# Reading a Minibinder Interface, One Replacement at a Time

The target is the PTS system D-galactosamine-specific EIIB component (Man family) from Bacillota.

Target sequence: MGEPNILLTRIDNRLIHGQVGVTWTMTLGANLILVADDVVADDTLQQQLMSVTAQSSGAGVRFFTIQKTIDVIHKASPNQKIFIVCRTPQVVRKLVEGGVPIKEVNVGNMHFDKGKHALSKKVYVDDKDLEDLQAIQAAGVEVYIQDVPGDMKEHIK

Starting minibinder sequence: MLNELLERAMDLVEAVQVQEDAESFKEAMIKLFKLFIKIAKKIGDDEFRKEIRKLYEELQKMDDIEELKKLLKKLVTVFAKHALEYLKKQQ

Predicted complex (target, then binder):
């Protein structure tokens, strides 16, 4: 198989629970949402809820561990237009370092927590988050903050 | 409007899951049941409404958090089944 058709990889602490995930899926024209998350891969309750969200966008959905994603991504059909959703920069870094051919990363929603500071209204990071984002950039991947498709891209320095 | 209700449903399930005692868990579940009834009415699914009411009767008898957690899983399963069937028909 050739290179997988990954339309976008998005970091969102809520994965696809929110309306924003539906909007991104539809705007991208994705037909497959790939949730790469070790916890959700084994959580049938969350998978059921996210499947409803994915169906409202018209896309199929798969729930894989990080390692499963790395293992199978190159087997994707060229007809699969893949939107990858990850909870954190650490997950995306593992995918990139594992050989998943991610070309651009959208930082969408990262919640406030103790020890984090704002990069934008909806993106809070600590030093580890920044280190992971910088490592992704150093691998040649475009990284930008954008909450919804109509917003301006804000690149991370 | 249906997408907004679906998002609120996901938010409420998350709010239920974080409750650590049976009383708070049960109160949060009541809000979720009310929303699912609203969704059932909006999509015109009488069987969904009947299943929700049956599970609500079970809720009223429960005081144990482990039983409440099992009921939450049953409720979400019923919701997902009916919501997916409805959404597939719209395509």
């Amino acid at each position: 198989m050739g290179e997988p058709n990954i339309l976008l990889t998005r970091i969102d602490n809520r994965l696809i629970h929110g309306q924003v995930g539906v909007t991104w899926t539809m705007t991208l024209g994705a037909n497959l949402i790939l949730v790469a998350d070790d916890v959700v891969a084994d959580d049938t309750l969350q998978q059921q809820l996210m499947s409803v969200t994915a169906q409202s966008s018209g896309a199929g959905v798969r729930f894989f561990t990080i390692q499963k994603t790395i293992d199978v991504i190159h087997k994707a059909s060229p007809n699969q237009k893949i939107f990858i959703v990850c909870r954190t920069p650490q997950v995306v870094r593992k995918l990139v370092e594992g050989g998943v051919p991610i070309k651009e990363v959208n930082v969408g929603n990262m919640h406030f927590d103790k020890g984090k500071h704002a990069l934008s209204k909806k993106v809070y990071v600590d030093d580890k988050d920044l280190e992971d984002l910088q490592a992704i950039q150093a691998a040649g991947v475009e990284v930008y903050i954008q909450d919804v498709p109509g917003d301006m891209k804000e690149h991370i320095k | 409007m249906l997408n907004e209700l679906l998002e609120r449903a996901m938010d409420l399930v998350e709010a239920v899951q974080v409750q650590e005692d049976a009383e708070s868990f049960k109160e949060a579940m009541i809000k979720l049941f009310k929303l699912f009834i609203k969704i059932a009415k909006k999509i015109g699914d009488d069987e969904f409404r009947k299943e929700i009411r049956k599970l609500y009767e079970e809720l009223q008898k429960m005081d144990d958090i482990e039983e409440l957690k099992k009921l939450l899983k049953k409720l979400v399963t019923v919701f997902a089944k009916h919501a997916l069937e409805y959404l597939k028909k719209q395509q």

Every structure here is a computed model, and every verdict on binding is read from those models and from how favourable their interfaces look; nothing has been measured.

## 1. E14K

Replacing Glu14, in the binder's helix 1, with lysine (E14K) leaves predicted affinity about unchanged, so the starting sequence remains the working design. Glu14 forms a modelled salt bridge with the target's Arg14. Lysine reverses the charge and pairs with the target's Asp43 instead, while also resting against Gln46. The target offers both charges within reach, so one ionic partner has probably been traded for another.

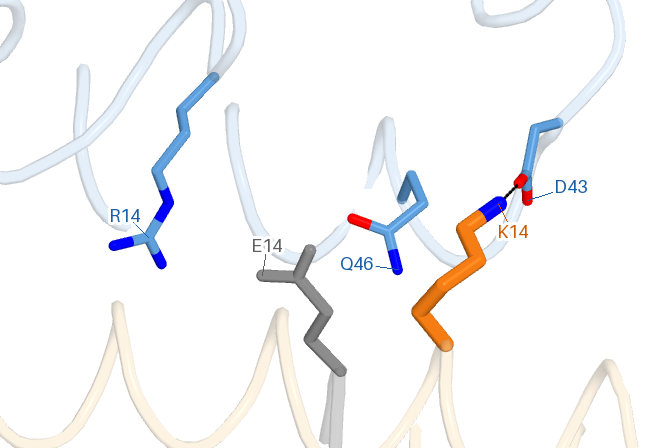
Close-up of E14K, with the old side chain in gray, the new one in orange and the target's Arg14, Asp43 and Gln46 in blue. Dashes in these pictures mark polar contacts in a single prediction; the text goes by what most predictions agree on, which may be fewer bonds.

## 2. L87I

In helix 4 of the binder, Leu87 becomes isoleucine (L87I). Predicted affinity stays about level, and the working design is kept. Both side chains nestle against the target's Val52, Gln55 and Ser56. Leucine and isoleucine are equally greasy and have the same number of atoms, which likely explains why so little changes.

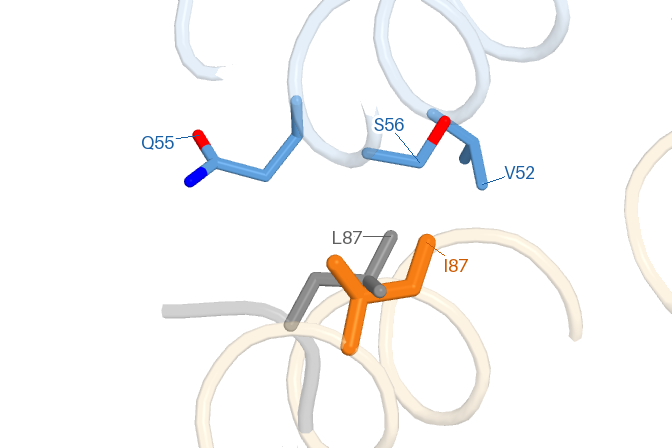
Close-up of L87I with the target's Val52, Gln55 and Ser56.

## 3. A80L

This step puts leucine in place of Ala80 in the binder's helix 4 (A80L). Predicted affinity decreases sharply, and the replacement is dropped. Alanine touches only the target's Gln48; leucine reaches Gln48, Leu49 and Val52. Yet the binder's Leu6 and Ala83 both lose their contact with Val52, and its Thr77 loses a hydrogen bond to Gln48. The larger side chain probably crowds its neighbours out of place, so its own extra contacts come at their expense.

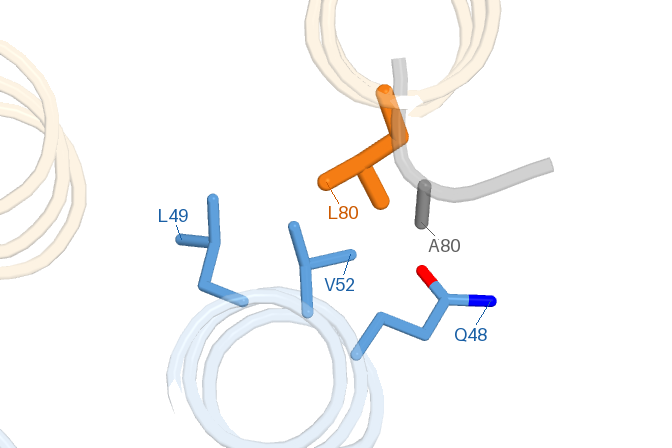
Close-up of A80L with the target's Gln48, Leu49 and Val52.

## 4. E7N

Asparagine takes the place of Glu7 in the binder's helix 1 (E7N), with predicted affinity about the same as before. The working design does not change. At this stage Glu7 merely lies against the target's Gly18, with no charged partner. Asparagine rests on the target's His17 and hydrogen-bonds to the backbone of Gly18. Since the glutamate has no salt bridge here, losing its charge may cost little.

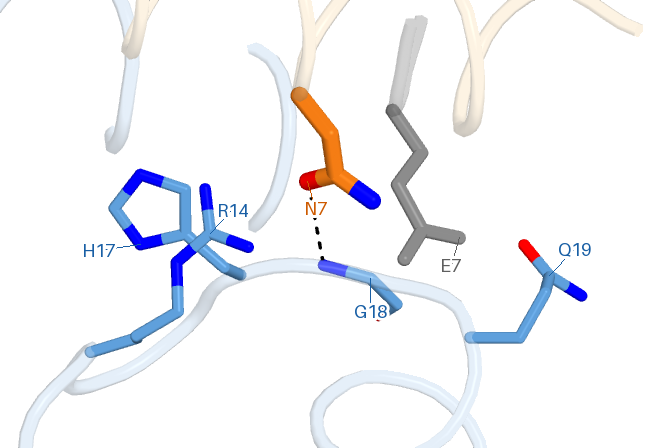
Close-up of E7N with the target's Arg14, His17, Gly18 and Gln19.

## 5. V13P

With proline at position 13 of the binder, within helix 1 (V13P), predicted affinity decreases, and valine stays in the working design. Both residues touch the target's Leu49, so the direct contact does not tell them apart. Elsewhere, the binder's Leu6 loses its contact with Val52, and Leu87 loses its contact with Ser56. Proline lacks the backbone hydrogen that a helix normally uses, so a disturbed helix 1 is a reasonable inference.

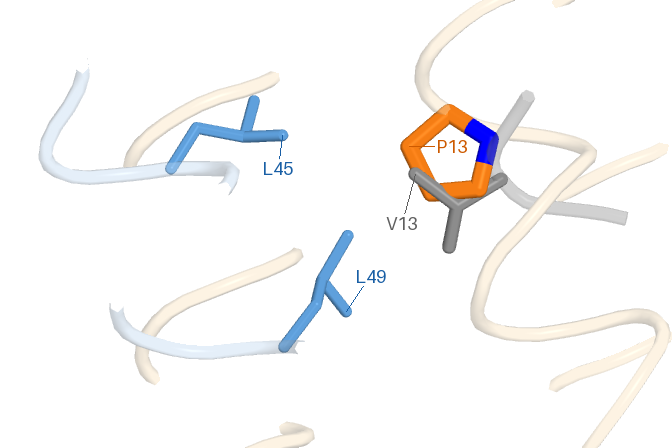
Close-up of V13P with the target's Leu45 and Leu49.

## 6. K88R

Lys88, in the binder's helix 4, is replaced by arginine (K88R). There is no real shift in predicted affinity, and lysine is retained. It lies along the target's Gln55, whereas arginine makes only marginal contact there. Both carry a positive charge, and neither finds an acidic partner, which suggests that this position contributes little.

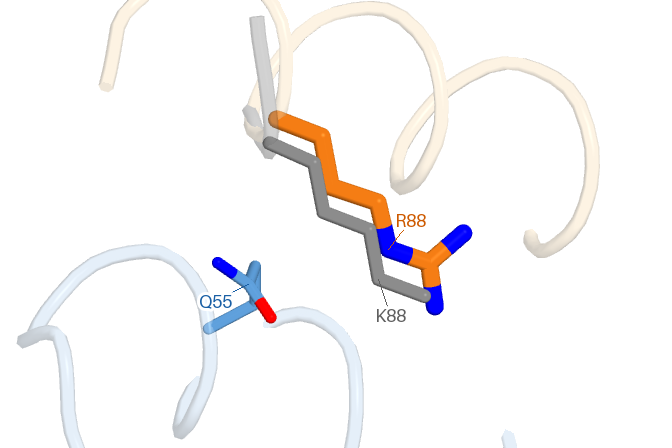
Close-up of K88R with the target's Gln55.

## 7. L84W

Swapping Leu84 in the binder's helix 4 for tryptophan (L84W) gives a predicted affinity much like that of the working design, which stands. Leucine contacts the target's Val52 and Gln55; tryptophan keeps only Gln55. The binder's Leu87 also loses Gln55 and Ser56, while helix 1 gains hydrogen bonds, from the backbone of Met10 to Gln46 and from Gln17 to Asp43. These gains and losses may roughly cancel. A bigger aromatic ring does not automatically cover more of the target.

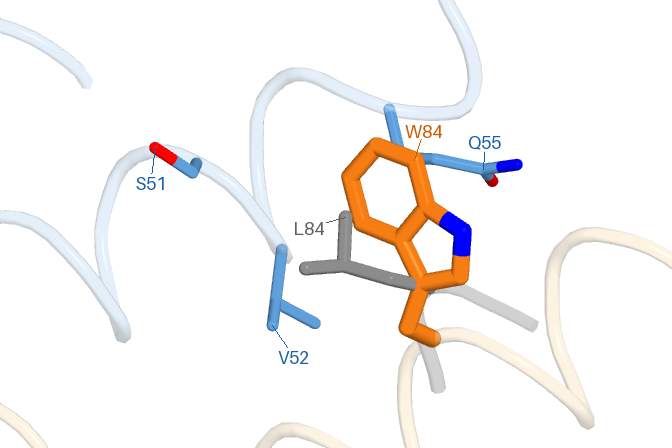
Close-up of L84W with the target's Ser51, Val52 and Gln55.

## 8. Q17R

Gln17, in the binder's helix 1, becomes arginine (Q17R). Predicted affinity increases, and the replacement is carried forward into a new working design. Glutamine is modelled with a hydrogen bond to the target's Gln46. Arginine forms a salt bridge with the target's Asp43 instead. Placing a positive charge beside that acidic residue is the likely source of the gain.

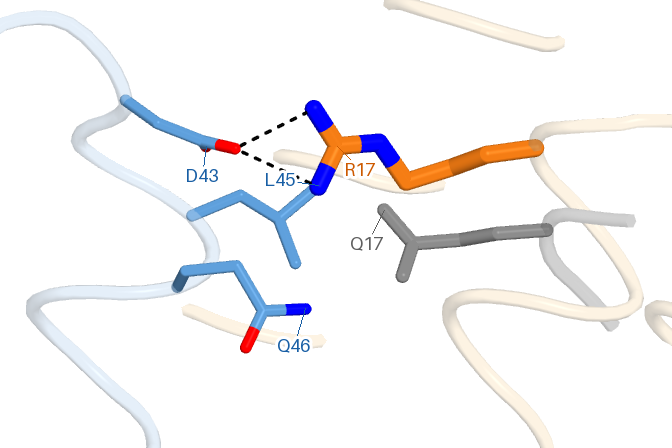
Close-up of Q17R with the target's Asp43, Leu45 and Gln46.

## 9. N3G

Near the start of the binder's helix 1, Asn3 gives way to glycine (N3G). Predicted affinity holds about steady, and asparagine is kept. It hydrogen-bonds to the target's Ser56; glycine, with no side chain to do this, only grazes Gln19. A lone polar contact at this end of the helix probably carries little weight.

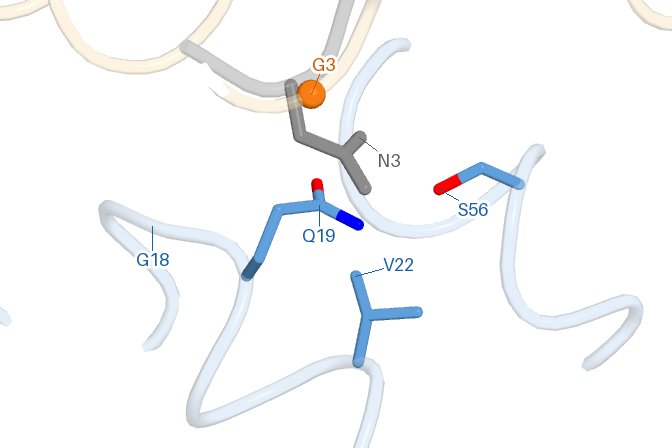
Close-up of N3G with the target's Gly18, Gln19, Val22 and Ser56.

## 10. E14D

Position 14 of the binder returns, now with aspartate replacing glutamate (E14D). Again predicted affinity is about the same, and Glu14 stays. In the current working design, Glu14 hydrogen-bonds to the target's Gln46 but sits near Asp43, which is also negative. Aspartate, one carbon shorter, keeps the bond to Gln46 and is no longer listed near Asp43. Along with E14K, this suggests a position that tolerates either charge.

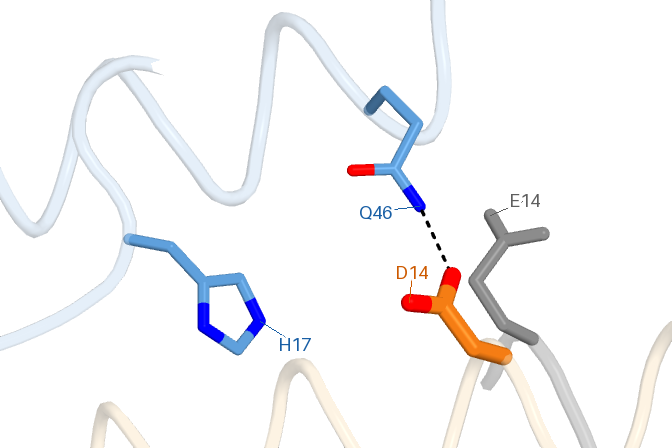
Close-up of E14D with the target's His17 and Gln46.

## 11. M10R

Met10, in the binder's helix 1, is replaced by arginine (M10R). Predicted affinity increases, so arginine joins Arg17 in the working design. Methionine lies against the target's His17, Leu49 and Met50. Arginine gives up His17 but keeps the other two, and adds hydrogen bonds to Gln46 and to the backbone of Arg14 and Ile16. Its closeness to the positive side chain of Arg14 is a drawback. The new hydrogen bonds probably outweigh it.

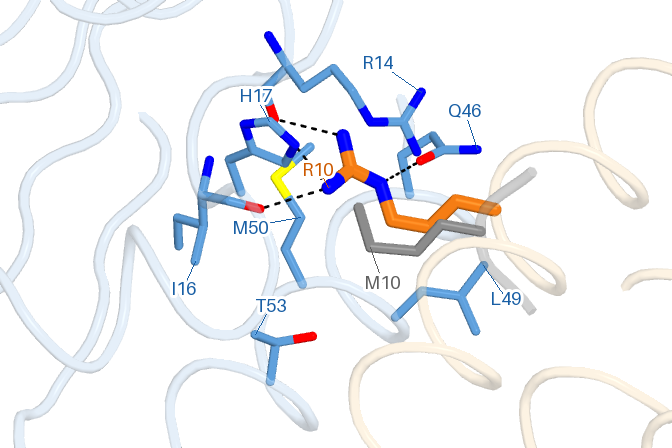
Close-up of M10R with the target's Arg14, Ile16, His17, Gln46, Leu49, Met50 and Thr53.

## 12. K73G

Glycine replaces Lys73 in the binder's helix 4 (K73G), and predicted affinity is essentially unmoved. The working design carries on with lysine. Its side chain lies against the target's Leu45; glycine leaves only a trace of that contact. Lysine's charge has no partner here, so the position is probably peripheral to binding.

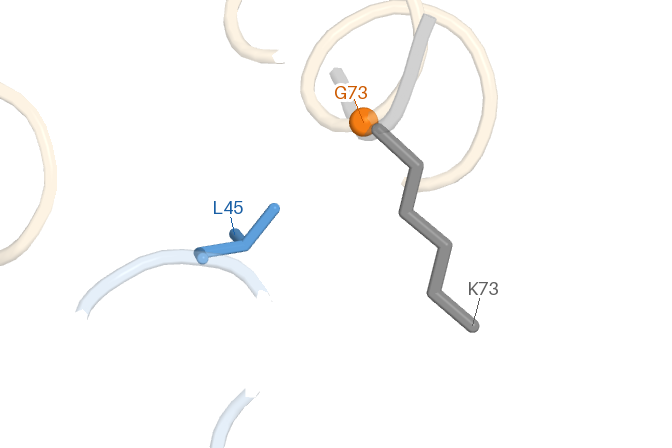
Close-up of K73G with the target's Leu45.

## 13. R17Y

What happens when the binder's Arg17 becomes tyrosine (R17Y)? Predicted affinity decreases, and arginine stays. Both side chains rest on the target's Leu45, but only arginine also forms the salt bridge with Asp43. The binder's Glu14 now pairs with the target's Arg14, which does not make up the difference. Tyrosine is normally uncharged, so the lost pairing with Asp43 is the likeliest cause, consistent with the gain from Q17R.

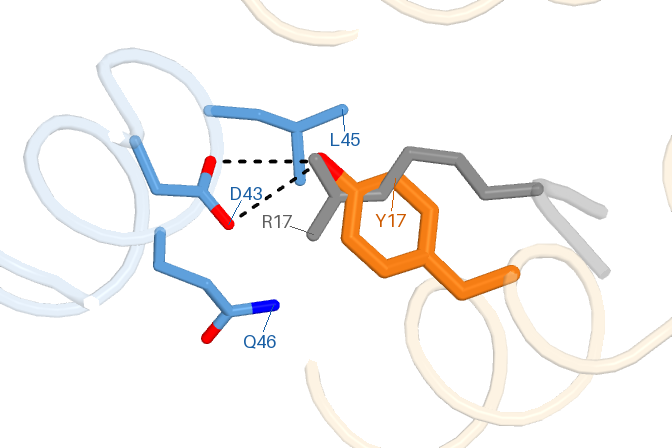
Close-up of R17Y with the target's Asp43, Leu45 and Gln46.

## 14. E7Q

Glu7 in the binder's helix 1 becomes glutamine (E7Q). This time predicted affinity decreases, and glutamate is kept. In the present working design, Glu7 forms a salt bridge with the target's Arg14 and a hydrogen bond to the backbone of Gly18. Glutamine, similar in size but neutral, keeps the second and loses the first. E7N cost nothing noticeable earlier, when the model showed no such salt bridge, so the value of this charge seems to depend on its surroundings.

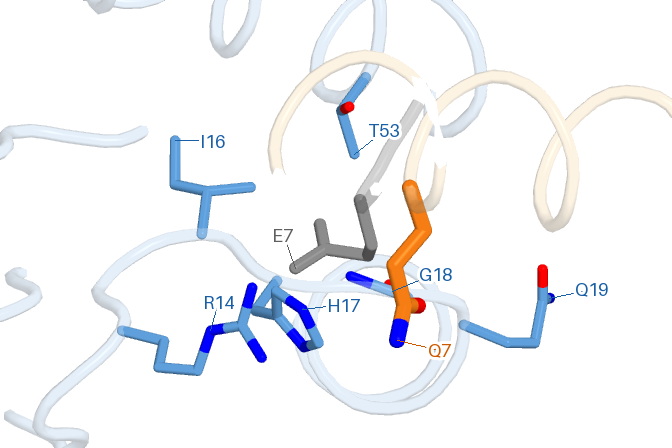
Close-up of E7Q with the target's Arg14, Ile16, His17, Gly18, Gln19 and Thr53.

## 15. F79A

Alanine replaces Phe79 in the binder's helix 4 (F79A). Predicted affinity increases, and the working design takes on this third change. Phenylalanine rests against the target's Leu49, while alanine has no lasting contact with the target. The binder's Ala9 now touches Leu49, although Val13 no longer does. Removing a bulky ring may let the helices settle more closely, but the contacts alone do not explain the gain.

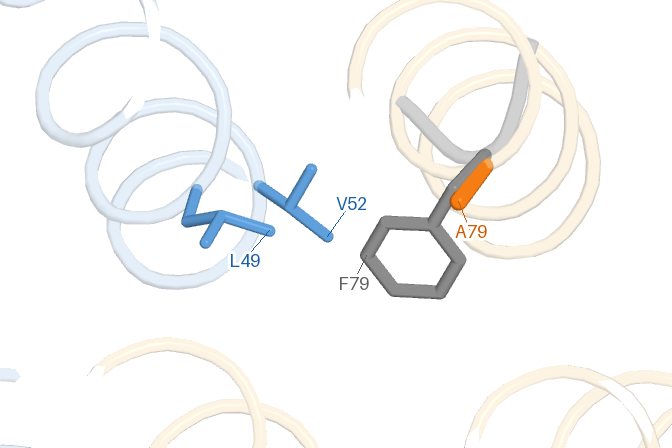
Close-up of F79A with the target's Leu49 and Val52.

## 16. Q91T

At the binder's C-terminal end, Gln91 is replaced by threonine (Q91T). Predicted affinity barely differs, and glutamine stays. It hydrogen-bonds to the target's Gln55; the shorter threonine makes no stable contact. A single polar contact at the chain's end probably adds little.

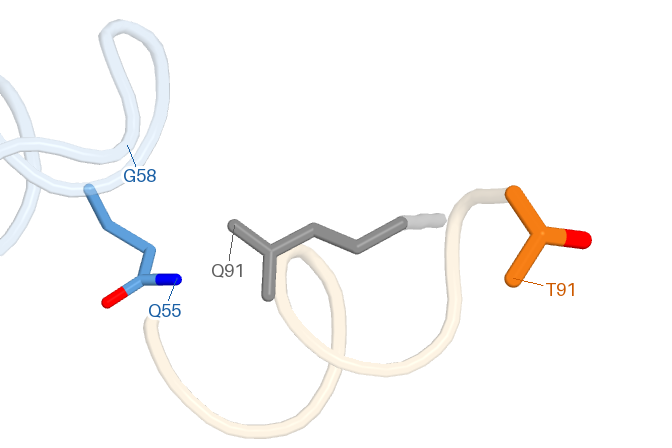
Close-up of Q91T with the target's Gln55 and Gly58.

## The final design

The best design is the one reached with F79A. It carries Q17R, M10R and F79A together, and its predicted affinity is far higher than that of the starting sequence.

Final minibinder sequence: MLNELLERARDLVEAVRVQEDAESFKEAMIKLFKLFIKIAKKIGDDEFRKEIRKLYEELQKMDDIEELKKLLKKLVTVAAKHALEYLKKQQ

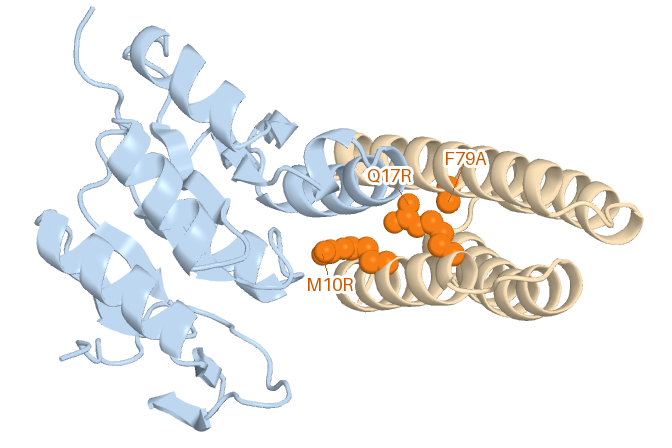
The whole final complex, with the target in pale blue, the binder in pale orange and the side chains that differ from the start as orange spheres.

## What this target wants from a binder

The predictions favor a binder whose helix 1 supplies charge and hydrogen bonds while its helix 4 supplies a greasy surface.

On helix 1, position 17 favors arginine, which can pair with the target's Asp43; glutamine and tyrosine both do less well. Position 10 also favors arginine, which reaches Gln46 and the backbone of Arg14 and Ile16. Position 7 favors glutamate when it can pair with the target's Arg14, a benefit seen only in the later working design. Asp11 is modelled pairing with the same arginine, but it is never varied. Position 14 accepts glutamate, aspartate or lysine.

On helix 4, Leu72, Val76, Ala83, Leu84 and Leu87 cover the target's Leu45, Leu49, Val52 and Gln55. Leucine and isoleucine serve equally at 87, and even tryptophan is tolerated at 84; the other three are untested. Position 80 needs something small, and alanine is preferred to phenylalanine at 79, though the reason there remains unclear.

The main things to avoid are extra bulk at position 80, proline at position 13 and the loss of positive charge at position 17. Positions 3, 73, 88 and 91 look forgiving in the few replacements tried, so they are better places to adjust other properties than to seek stronger predicted binding.